Biochemist: The chemical problem here is a mixed surface. The target's strands show a row of acids, D13, D15, E39, D41, D52 and D85, yet A17, F45, W87 and V90 offer greasy patches among them. A binder has to answer the charge and also cover the apolar parts. The target is a Regulator of ribonuclease activity B domain-containing protein from Betaproteobacteria, possibly only one domain of it.
Target sequence: MHRSGDDLTVKRDMDFAFLFPEEGRARAFERKAAAMGYEVDVSWFKEKRAWDVQCTIELVPTHVNVTRIEGELSAVAATEGGRPDGWGCVAQ
The binder is a nanobody, numbered sequentially along its chain.
Starting nanobody: QVQLVESGGGLVQAGGSLRLSCAASGFDFDRYRMYWYRQAPGKEREWVAAISRRGTRTRYADSVKGRFTISRDNAKNTVYLQMNSLKPEDTAVYYCNVLVHIGGSGFYNYWGQGTQVTVSA

Co-folded model of the target and the binder:
């Protein structure tokens, strides 16, 4: 039984966040994630003193989809020294 | 503290127009996409429109395409919904929404209190 709800059949924007110590590495990841088909936004995250890269895709938010995407993006982020910092979508 | 405050709702005749505003505070507004949703009495909340952080990409529910326009003014931390050719079925409370990456890990949903739009036949 899915914890995120079994009835979600409508695509919605899903966001996946990654944090980087330096802008240059965040921009390198941005280019890689964009080539993978994501809409990507880079900004300074003042409270965490890190470069925040948010990757967006419109997708049905199943557990399988989330796990696959976070895993794929995390592997790419790691090549640039980044780490995952969670994900989200509209829940209703 | 994240706050979203909608305004501009009211009573209007079918075929008329209204412009809704959503004033945002407590987060870096220009880092985030913004959304409009609506909820008619006895119905589930439904998505209406979305706008990218720079305002360069917009998306609309099929039921409002060609009649509604979402826009934003990042200098004023405000998102707008221009509603033209209004129909009685557009009657609903309209909410703005943002999914924000702040504080802890992950993204958190924030909703305004809503503004009522009533379209008379």
């Amino acid at each position: 039984m899915h914890r995120s709800g079994d009835d979600l059949t409508v695509k919605r924007d899903m966001d996946f966040a990654f944090l980087f110590p330096e802008e240059g590495r965040a921009r390198a990841f941005e280019r890689k994630a964009a080539a993978m088909g994501y809409e990507v936004d880079v900004s300074w995250f003042k409270e965490k003193r890190a470069w925040d890269v948010q990757c967006t895709i419109e997708l049905v938010p199943t557990h399988v989809n989330v796990t696959r995407i976070e895993g794929e993006l995390s592997a790419v982020a790691a090549t640039e020294g980044g780490r995952p910092d969670g994900w989200g979508c509209v829940a209703q | 503290q994240v706050q979203l405050v909608e305004s501009g709702g009211g009573l209007v005749q079918a075929g008329g127009s209204l412009r809704l505003s959503c004033a945002a505070s407590g987060f870096d507004f220009d880092r985030y996409r913004m959304y409009w949703y609506r909820q008619a009495p006895g119905k589930e909340r439904e998505w209406v429109a979305a706008i990218s952080r720079r305002g360069t990409r917009t998306r609309y529910a099929d039921s409002v395409k060609g009649r509604f326009t979402i826009s934003r003014d990042n200098a004023k931390n405000t998102v707008y919904l221009q509603m033209n050719s209004l129909k009685p079925e557009d009657t609903a409370v309209y909410y703005c929404n943002v999914l924000v990456h702040i504080g802890g890990s992950g993204f958190y949903n924030y909703w305004g209190q809503g503004t009522q739009v009533t379209v008379s036949a």

Structural biologist: Structures and changes in binding alike are computed here; nothing has been measured. At the start, the binder's R31, R33, R53, R57 and R59 face the acids, while F107 covers A17 and W87.

Biochemist: The first trial pairs R54D in CDR2 with L99N in CDR3. L99 lies against the target's D15, G88 and C89. What do the two edits do?

Structural biologist: The modelled interface improves, and both edits are carried forward. Residue 54 has no steady contact with the target before or after. N99 keeps touching C89 and adds a hydrogen bond to D15, which leucine cannot make. An amide plausibly suits an acidic neighbour better than an apolar side chain, but the edits come together, so the gain can't be assigned to either.

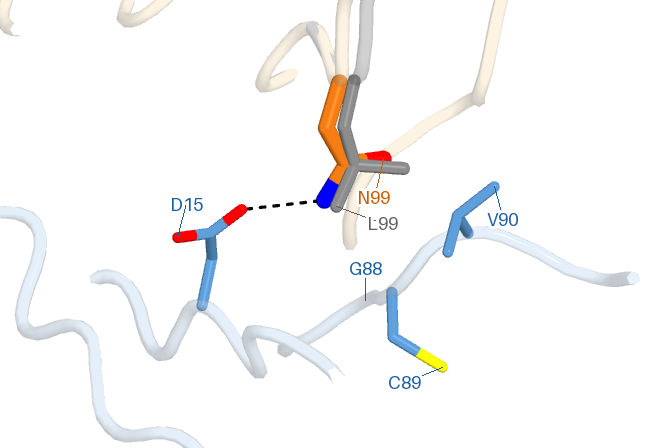
L99N near the target's D15, G88, C89 and V90, with the old side chain in gray, the new one in orange and the target in blue. Dashes in these pictures mark polar contacts in a single prediction; the text goes by what most predictions agree on, which may be fewer bonds.

Biochemist: Now S105G, also in CDR3. The serine has only light contact with D85 and G86 of the target. What happens without its side chain?

Structural biologist: This design is predicted to bind better, and G105 is kept. The contacts don't say why: G105 only grazes K48 and D85, and the neighbouring G104 even loses a backbone hydrogen bond to K48. What can be said is that the serine side chain isn't needed.

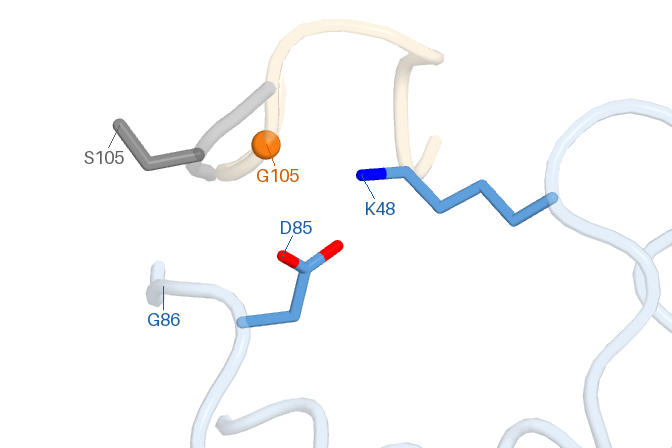
S105G beside the target's K48, D85 and G86.

Biochemist: Next is R33N in CDR1. In the best design so far, R33 forms a salt bridge with the target's D15 and a hydrogen bond with T56.

Structural biologist: The modelled interface deteriorates, so R33 stays. N33 hydrogen-bonds D13 and E39 but loses both D15 and T56. Reach is a likely factor, since asparagine is much shorter than arginine.

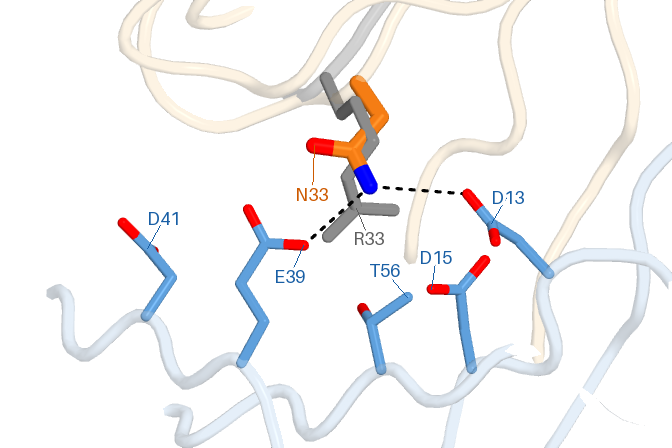
R33N among the target's D13, D15, E39, D41 and T56.

Biochemist: At the end of CDR3, N109 rests against V90, and its side chain hydrogen-bonds the backbone of A91. The edit is N109F.

Structural biologist: It is predicted to bind far worse and is dropped. F109 still touches V90 and A91, but the hydrogen bond is gone, and so is N99's contact with C89. I'd infer that the ring is too bulky for this spot.

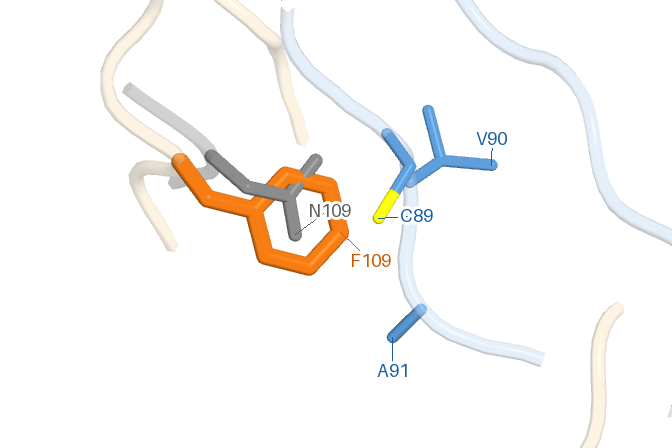
N109F against the target's C89, V90 and A91.

Biochemist: F107L trades one apolar CDR3 side chain for another. F107 spans D15, A17, Q54, G86, W87 and G88 on the target. Is leucine enough?

Structural biologist: No, the modelled interface deteriorates sharply, and F107 remains. L107 keeps only W87 out of that whole set. The probable reason is size: leucine lacks the broad, flat face of the aromatic ring. Elsewhere, R33 loses its salt bridge with D15, and R53 its own with D41.

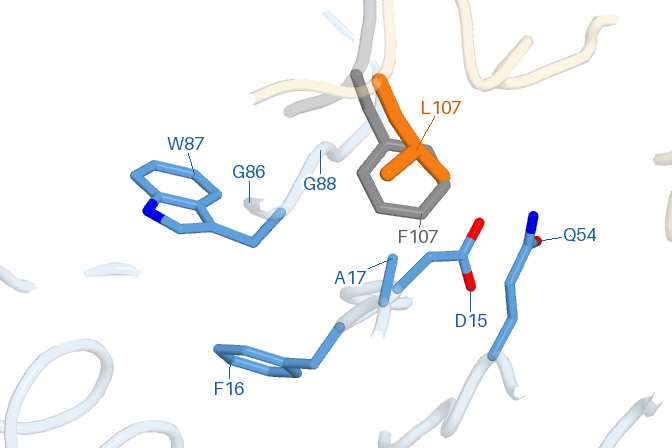
F107L over the target's D15, F16, A17, Q54, G86, W87 and G88.

Biochemist: G106 pairs backbone to backbone with the target's D85. The edit is G106Y, a large side chain in place of none.

Structural biologist: Predicted binding is about the same, so G106 stays. Y106 loses that pairing and makes only slight contact with D85, while G104 picks up a backbone hydrogen bond to the same residue. That exchange may be why little changes.

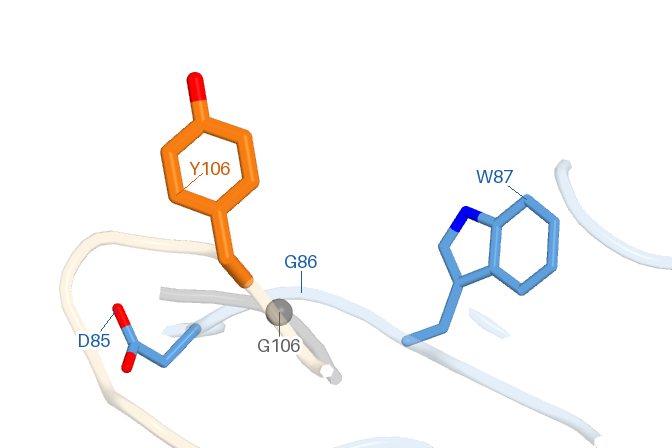
G106Y near the target's D85, G86 and W87.

Biochemist: In CDR2, R59 forms a salt bridge with D13. What about R59K?

Structural biologist: The modelled interface holds level, and the best design so far keeps R59. K59 makes the same salt bridge, which suggests that a positive charge is what counts here, more than the particular group carrying it.

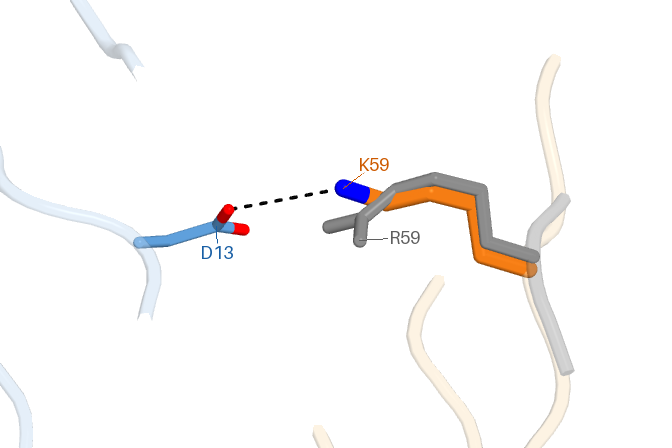
R59K facing the target's D13.

Biochemist: R53, also in CDR2, has a salt bridge with D41, and its side chain hydrogen-bonds the backbone of V42. R53N would remove the charge.

Structural biologist: The modelled interface improves, and N53 is carried forward. The salt bridge goes, but N53 still touches D41, now hydrogen-bonds it through its own backbone, and keeps the side-chain bond to V42's backbone. A compact polar side chain seems to be sufficient here. The gain isn't free of cost, as R33 loses its contacts with D15 and T56.

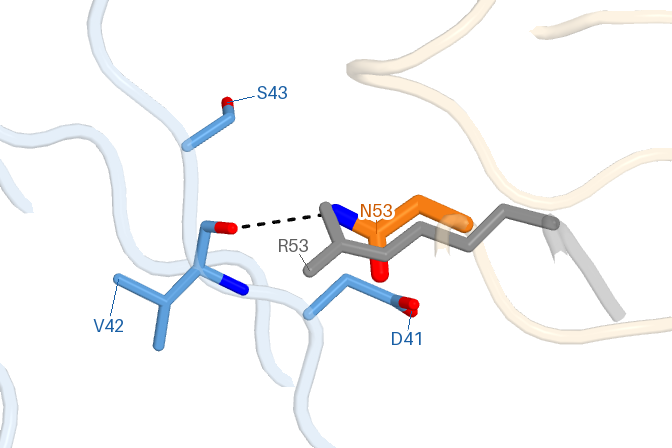
R53N at the target's D41, V42 and S43.

Biochemist: Two CDR3 edits come together next: G104K, where the glycine's backbone hydrogen-bonds D85, and N109V, at the position beside V90.

Structural biologist: Binding is predicted to be much the same, and neither edit is adopted. K104 lies against D85 in place of the backbone bond. V109 keeps V90 but gives up the bond to A91's backbone, and N99 loses its hydrogen bond to D15. Gains and losses may offset each other, though the pair can't be separated.

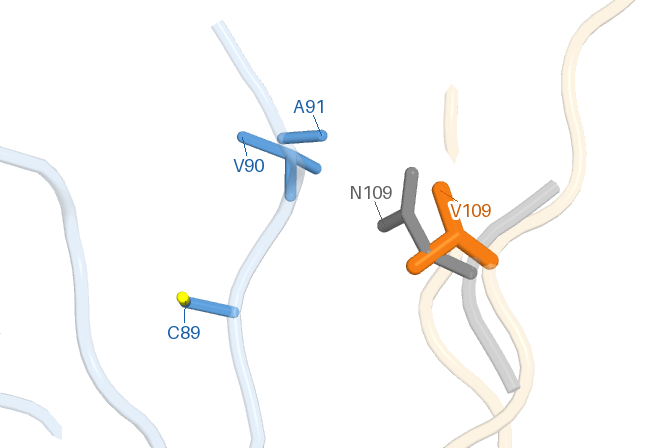
N109V by the target's C89, V90 and A91.

Biochemist: G106 again, this time as G106S. In the best design so far it has only a glancing contact with D85.

Structural biologist: There is no real change in the modelled interface, and the glycine stays. S106 has the same glancing contact, so the small hydroxyl probably finds nothing to bond with on the target.

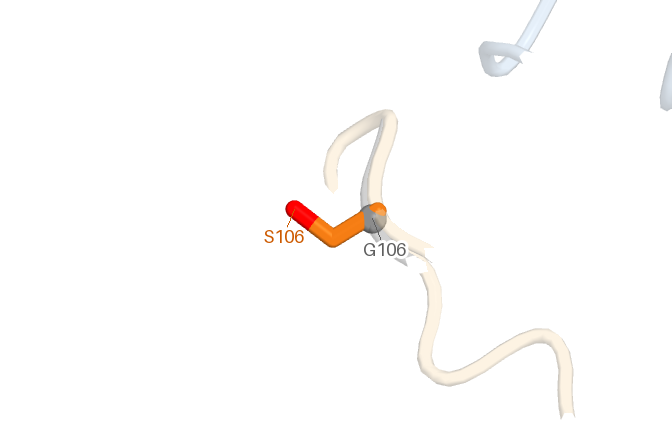
G106S, with no target residue close enough to be drawn.

Biochemist: G103E puts an acid in CDR3, where the glycine lightly touches F45, K48 and D85 of the target.

Structural biologist: The prediction is a draw, so G103 is retained. E103 settles against E47, an acid like itself, while its backbone hydrogen-bonds K48. G104 and G105 lose their backbone bonds to D85, though G106 gains one. The mixed charge nearby could explain why the acid brings no advantage.

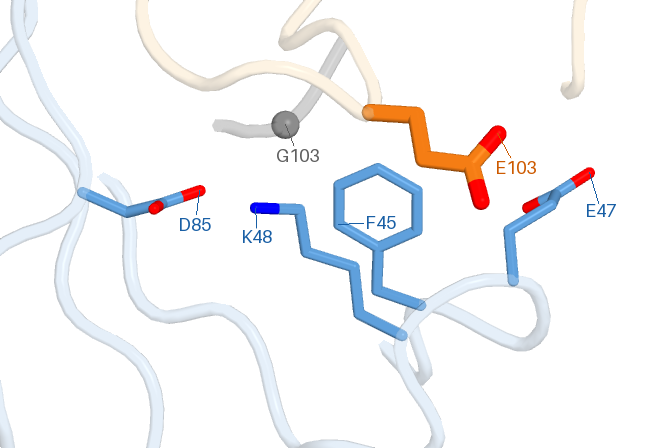
G103E near the target's F45, E47, K48 and D85.

Biochemist: Then S52L in CDR2 with G105S in CDR3. S52 has slight contact with D41, and G105 hydrogen-bonds D85 through its backbone.

Structural biologist: Together they are predicted to bind worse, and both are dropped. L52 only brushes E39, V40 and D41, a polar stretch that offers leucine little. S105 loses the bond to D85. Restoring this serine undoes an edit that helped on its own, so it may account for part of the loss; the share due to S52L is unknown.

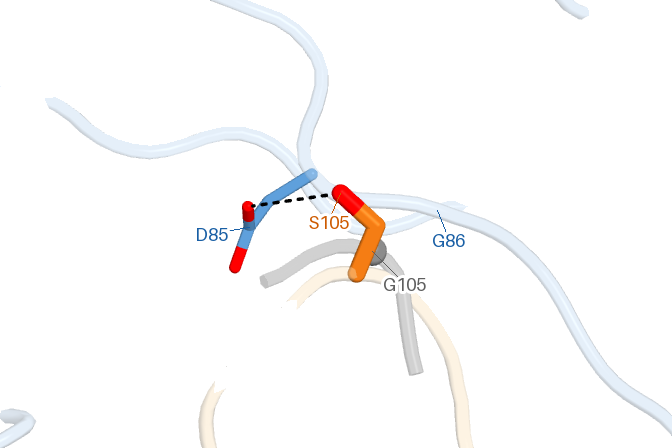
G105S near the target's D85 and G86.

Biochemist: Back to the broad aromatic contact, with F107S. Can a small polar residue work there?

Structural biologist: The modelled interface deteriorates, and F107 stays. S107 gains a side-chain hydrogen bond to W87's backbone but gives up the wide packing. H101 also leaves F45 and leans on W87. One hydrogen bond apparently doesn't repay the lost apolar contact.

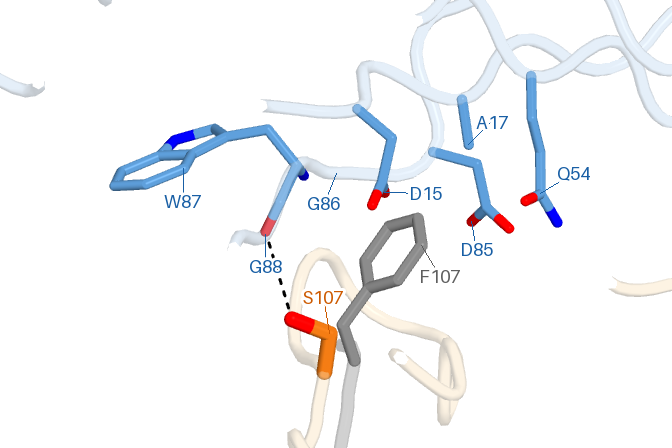
F107S among the target's D15, A17, Q54, D85, G86, W87 and G88.

Biochemist: Two CDR1 edits now: D28E, at an acid lying close to the target's E47, and R33Q, at the arginine that now forms salt bridges with E39 and D41.

Structural biologist: The pair comes out about even, so the best design so far is unchanged. E28 makes only light contact around W44, F45 and K46. Q33 loses the charge pairing but hydrogen-bonds D15 and T56. Glutamine is longer than asparagine, which may be why it still reaches T56, though D28E could be masking a small effect.

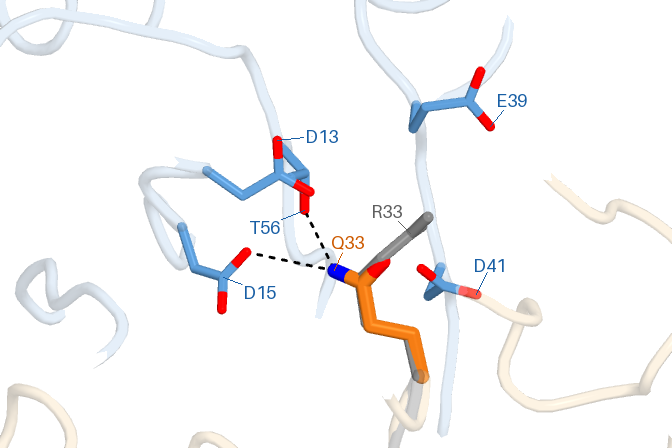
R33Q among the target's D13, D15, E39, D41 and T56.

Biochemist: N53E in CDR2 is joined by G105L in CDR3. The first puts an acid next to D41.

Structural biologist: That combination is predicted to bind far worse, and it is rejected. E53 still sits against D41, now with like charges close together, and the hydrogen bonds to D41 and V42 are gone. L105 has no lasting contact, and the backbone bond to D85 is lost. Charge repulsion is a reasonable suspect, but the edits aren't tested apart.

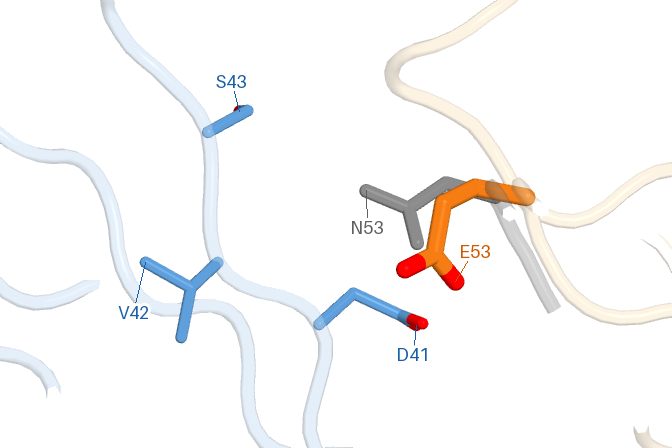
N53E at the target's D41, V42 and S43.

Biochemist: And G106N, an amide at the position that only grazes D85?

Structural biologist: The modelled interface stays level, and G106 is kept. N106 grazes D85 just as the glycine does. Its side chain most likely adds nothing because it meets no partner.

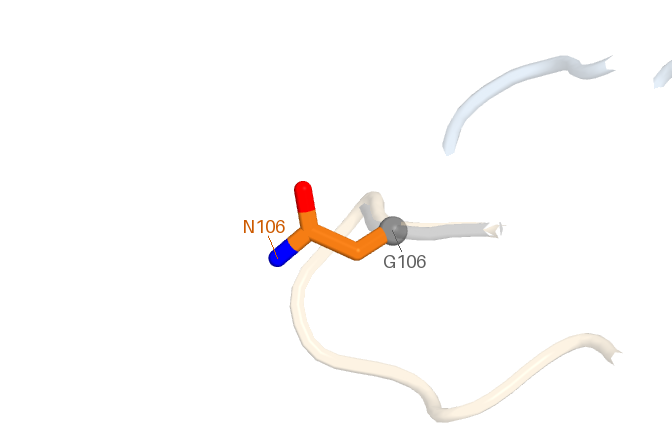
G106N, with no target residue close enough to be drawn.

Biochemist: R33I and Y35F together strip polar groups from CDR1. R33 pairs with E39 and D41, while Y35 hydrogen-bonds D13.

Structural biologist: Predicted binding falls steeply, and both edits are discarded. The model gives no trustworthy placement for this variant, so its new contacts can't be read. Losing a charge and a hydroxyl that face acids is a plausible cause, but the two losses can't be told apart.

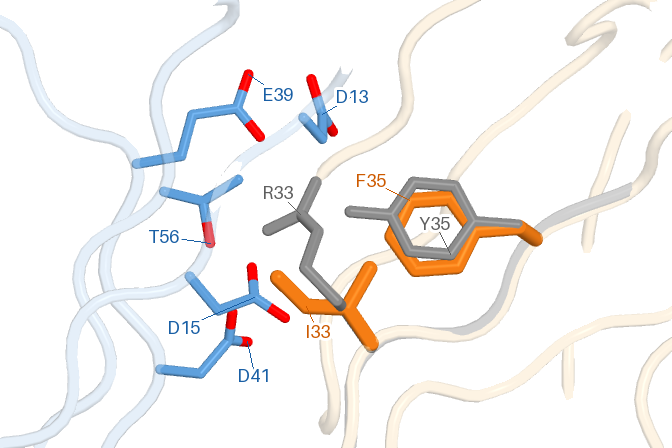
R33I and Y35F, laid onto the earlier design's pose, near the target's D13, D15, E39, D41 and T56.

Biochemist: R31W, also in CDR1. R31 forms a salt bridge with D52, hydrogen-bonds S43 and lies against F45.

Structural biologist: The modelled interface deteriorates badly, so R31 stays. W31 covers S43, W44 and F45, yet the salt bridge and the hydrogen bond both vanish. Added aromatic contact seemingly can't make up for leaving D52 without a positive partner.

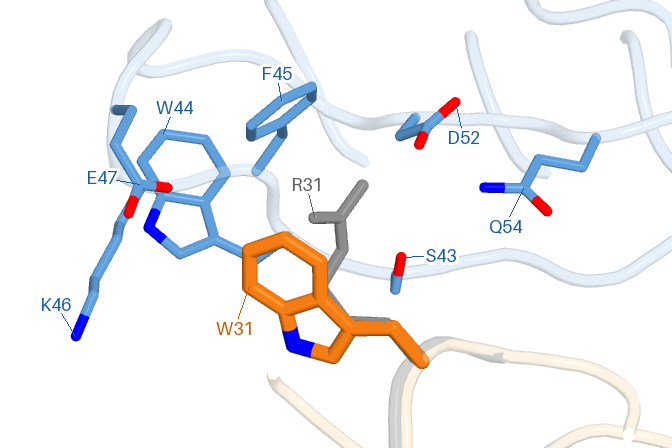
R31W among the target's S43, W44, F45, K46, E47, D52 and Q54.

Biochemist: Now N99H with F107S. N99 bonds to D15 and to the backbone of G88. Does histidine change the picture for S107?

Structural biologist: The pair is predicted to bind worse and isn't kept. H99 retains the bond to D15 and touches C89 and V90, but loses G88. S107 merely skims G88 and C89, and H101 lets go of D52 and F45. F107S is harmful alone, so the missing ring probably explains much of this; the effect of H99 itself stays open.

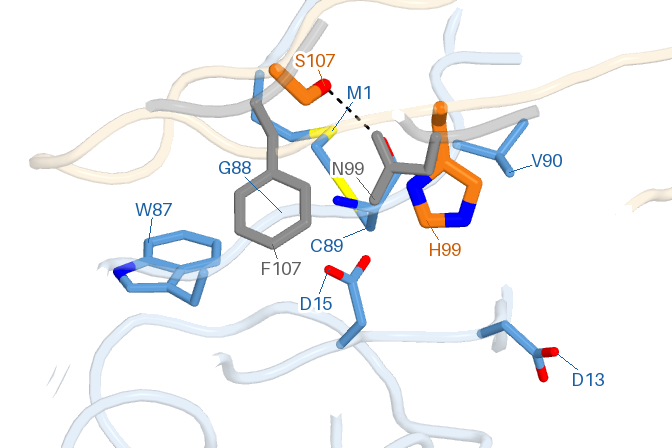
F107S and N99H near the target's M1, D13, D15, W87, G88, C89 and V90.

Biochemist: Which design stands at the end, and what does it teach?

Structural biologist: The best overall is the one carrying R53N, R54D, L99N and S105G, predicted to bind far better than the start.
Final nanobody: QVQLVESGGGLVQAGGSLRLSCAASGFDFDRYRMYWYRQAPGKEREWVAAISNDGTRTRYADSVKGRFTISRDNAKNTVYLQMNSLKPEDTAVYYCNVNVHIGGGGFYNYWGQGTQVTVSA

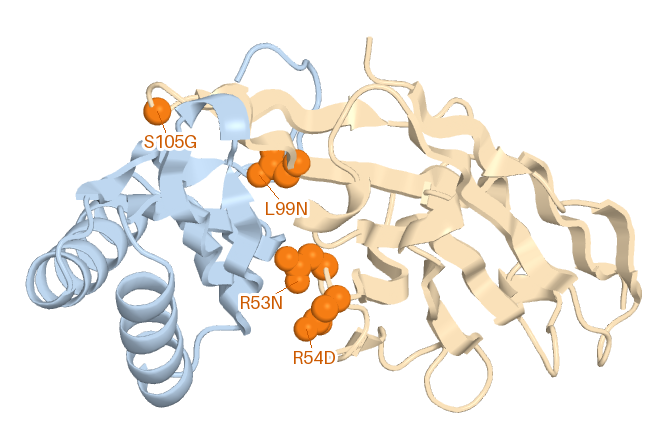
The whole final complex, with the target in pale blue, the binder in pale orange and the side chains that differ from the start as orange spheres.

Biochemist: So what does this target want from a binder?

Structural biologist: The predictions favor positive charge at two places: arginine at 31, facing D52, and arginine or lysine at 59, facing D13. Position 33 favors a long polar side chain; arginine is the safe choice, glutamine holds level alongside D28E, and asparagine does worse. Position 107 needs the full phenylalanine ring across W87 and its neighbours, since both leucine and serine lose out.

Biochemist: And the smaller positions?

Structural biologist: Asparagine is favored at 53, where the charge of arginine proves unnecessary and glutamate is suspect beside D41. Asparagine at 99 suits D15, though its benefit arrives together with R54D. Glycine is preferred at 105. Position 109 should stay compact: asparagine is kept, valine is tolerated alongside G104K, and phenylalanine is strongly disfavored. Position 106 accepts several side chains but gains from none. H101, which reaches D52 and D85, and Y35, which reaches D13, look important in the model, but neither is tested alone. Above all, avoid giving up the contacts to the acids for extra greasy surface, and avoid shrinking the one large aromatic that covers W87.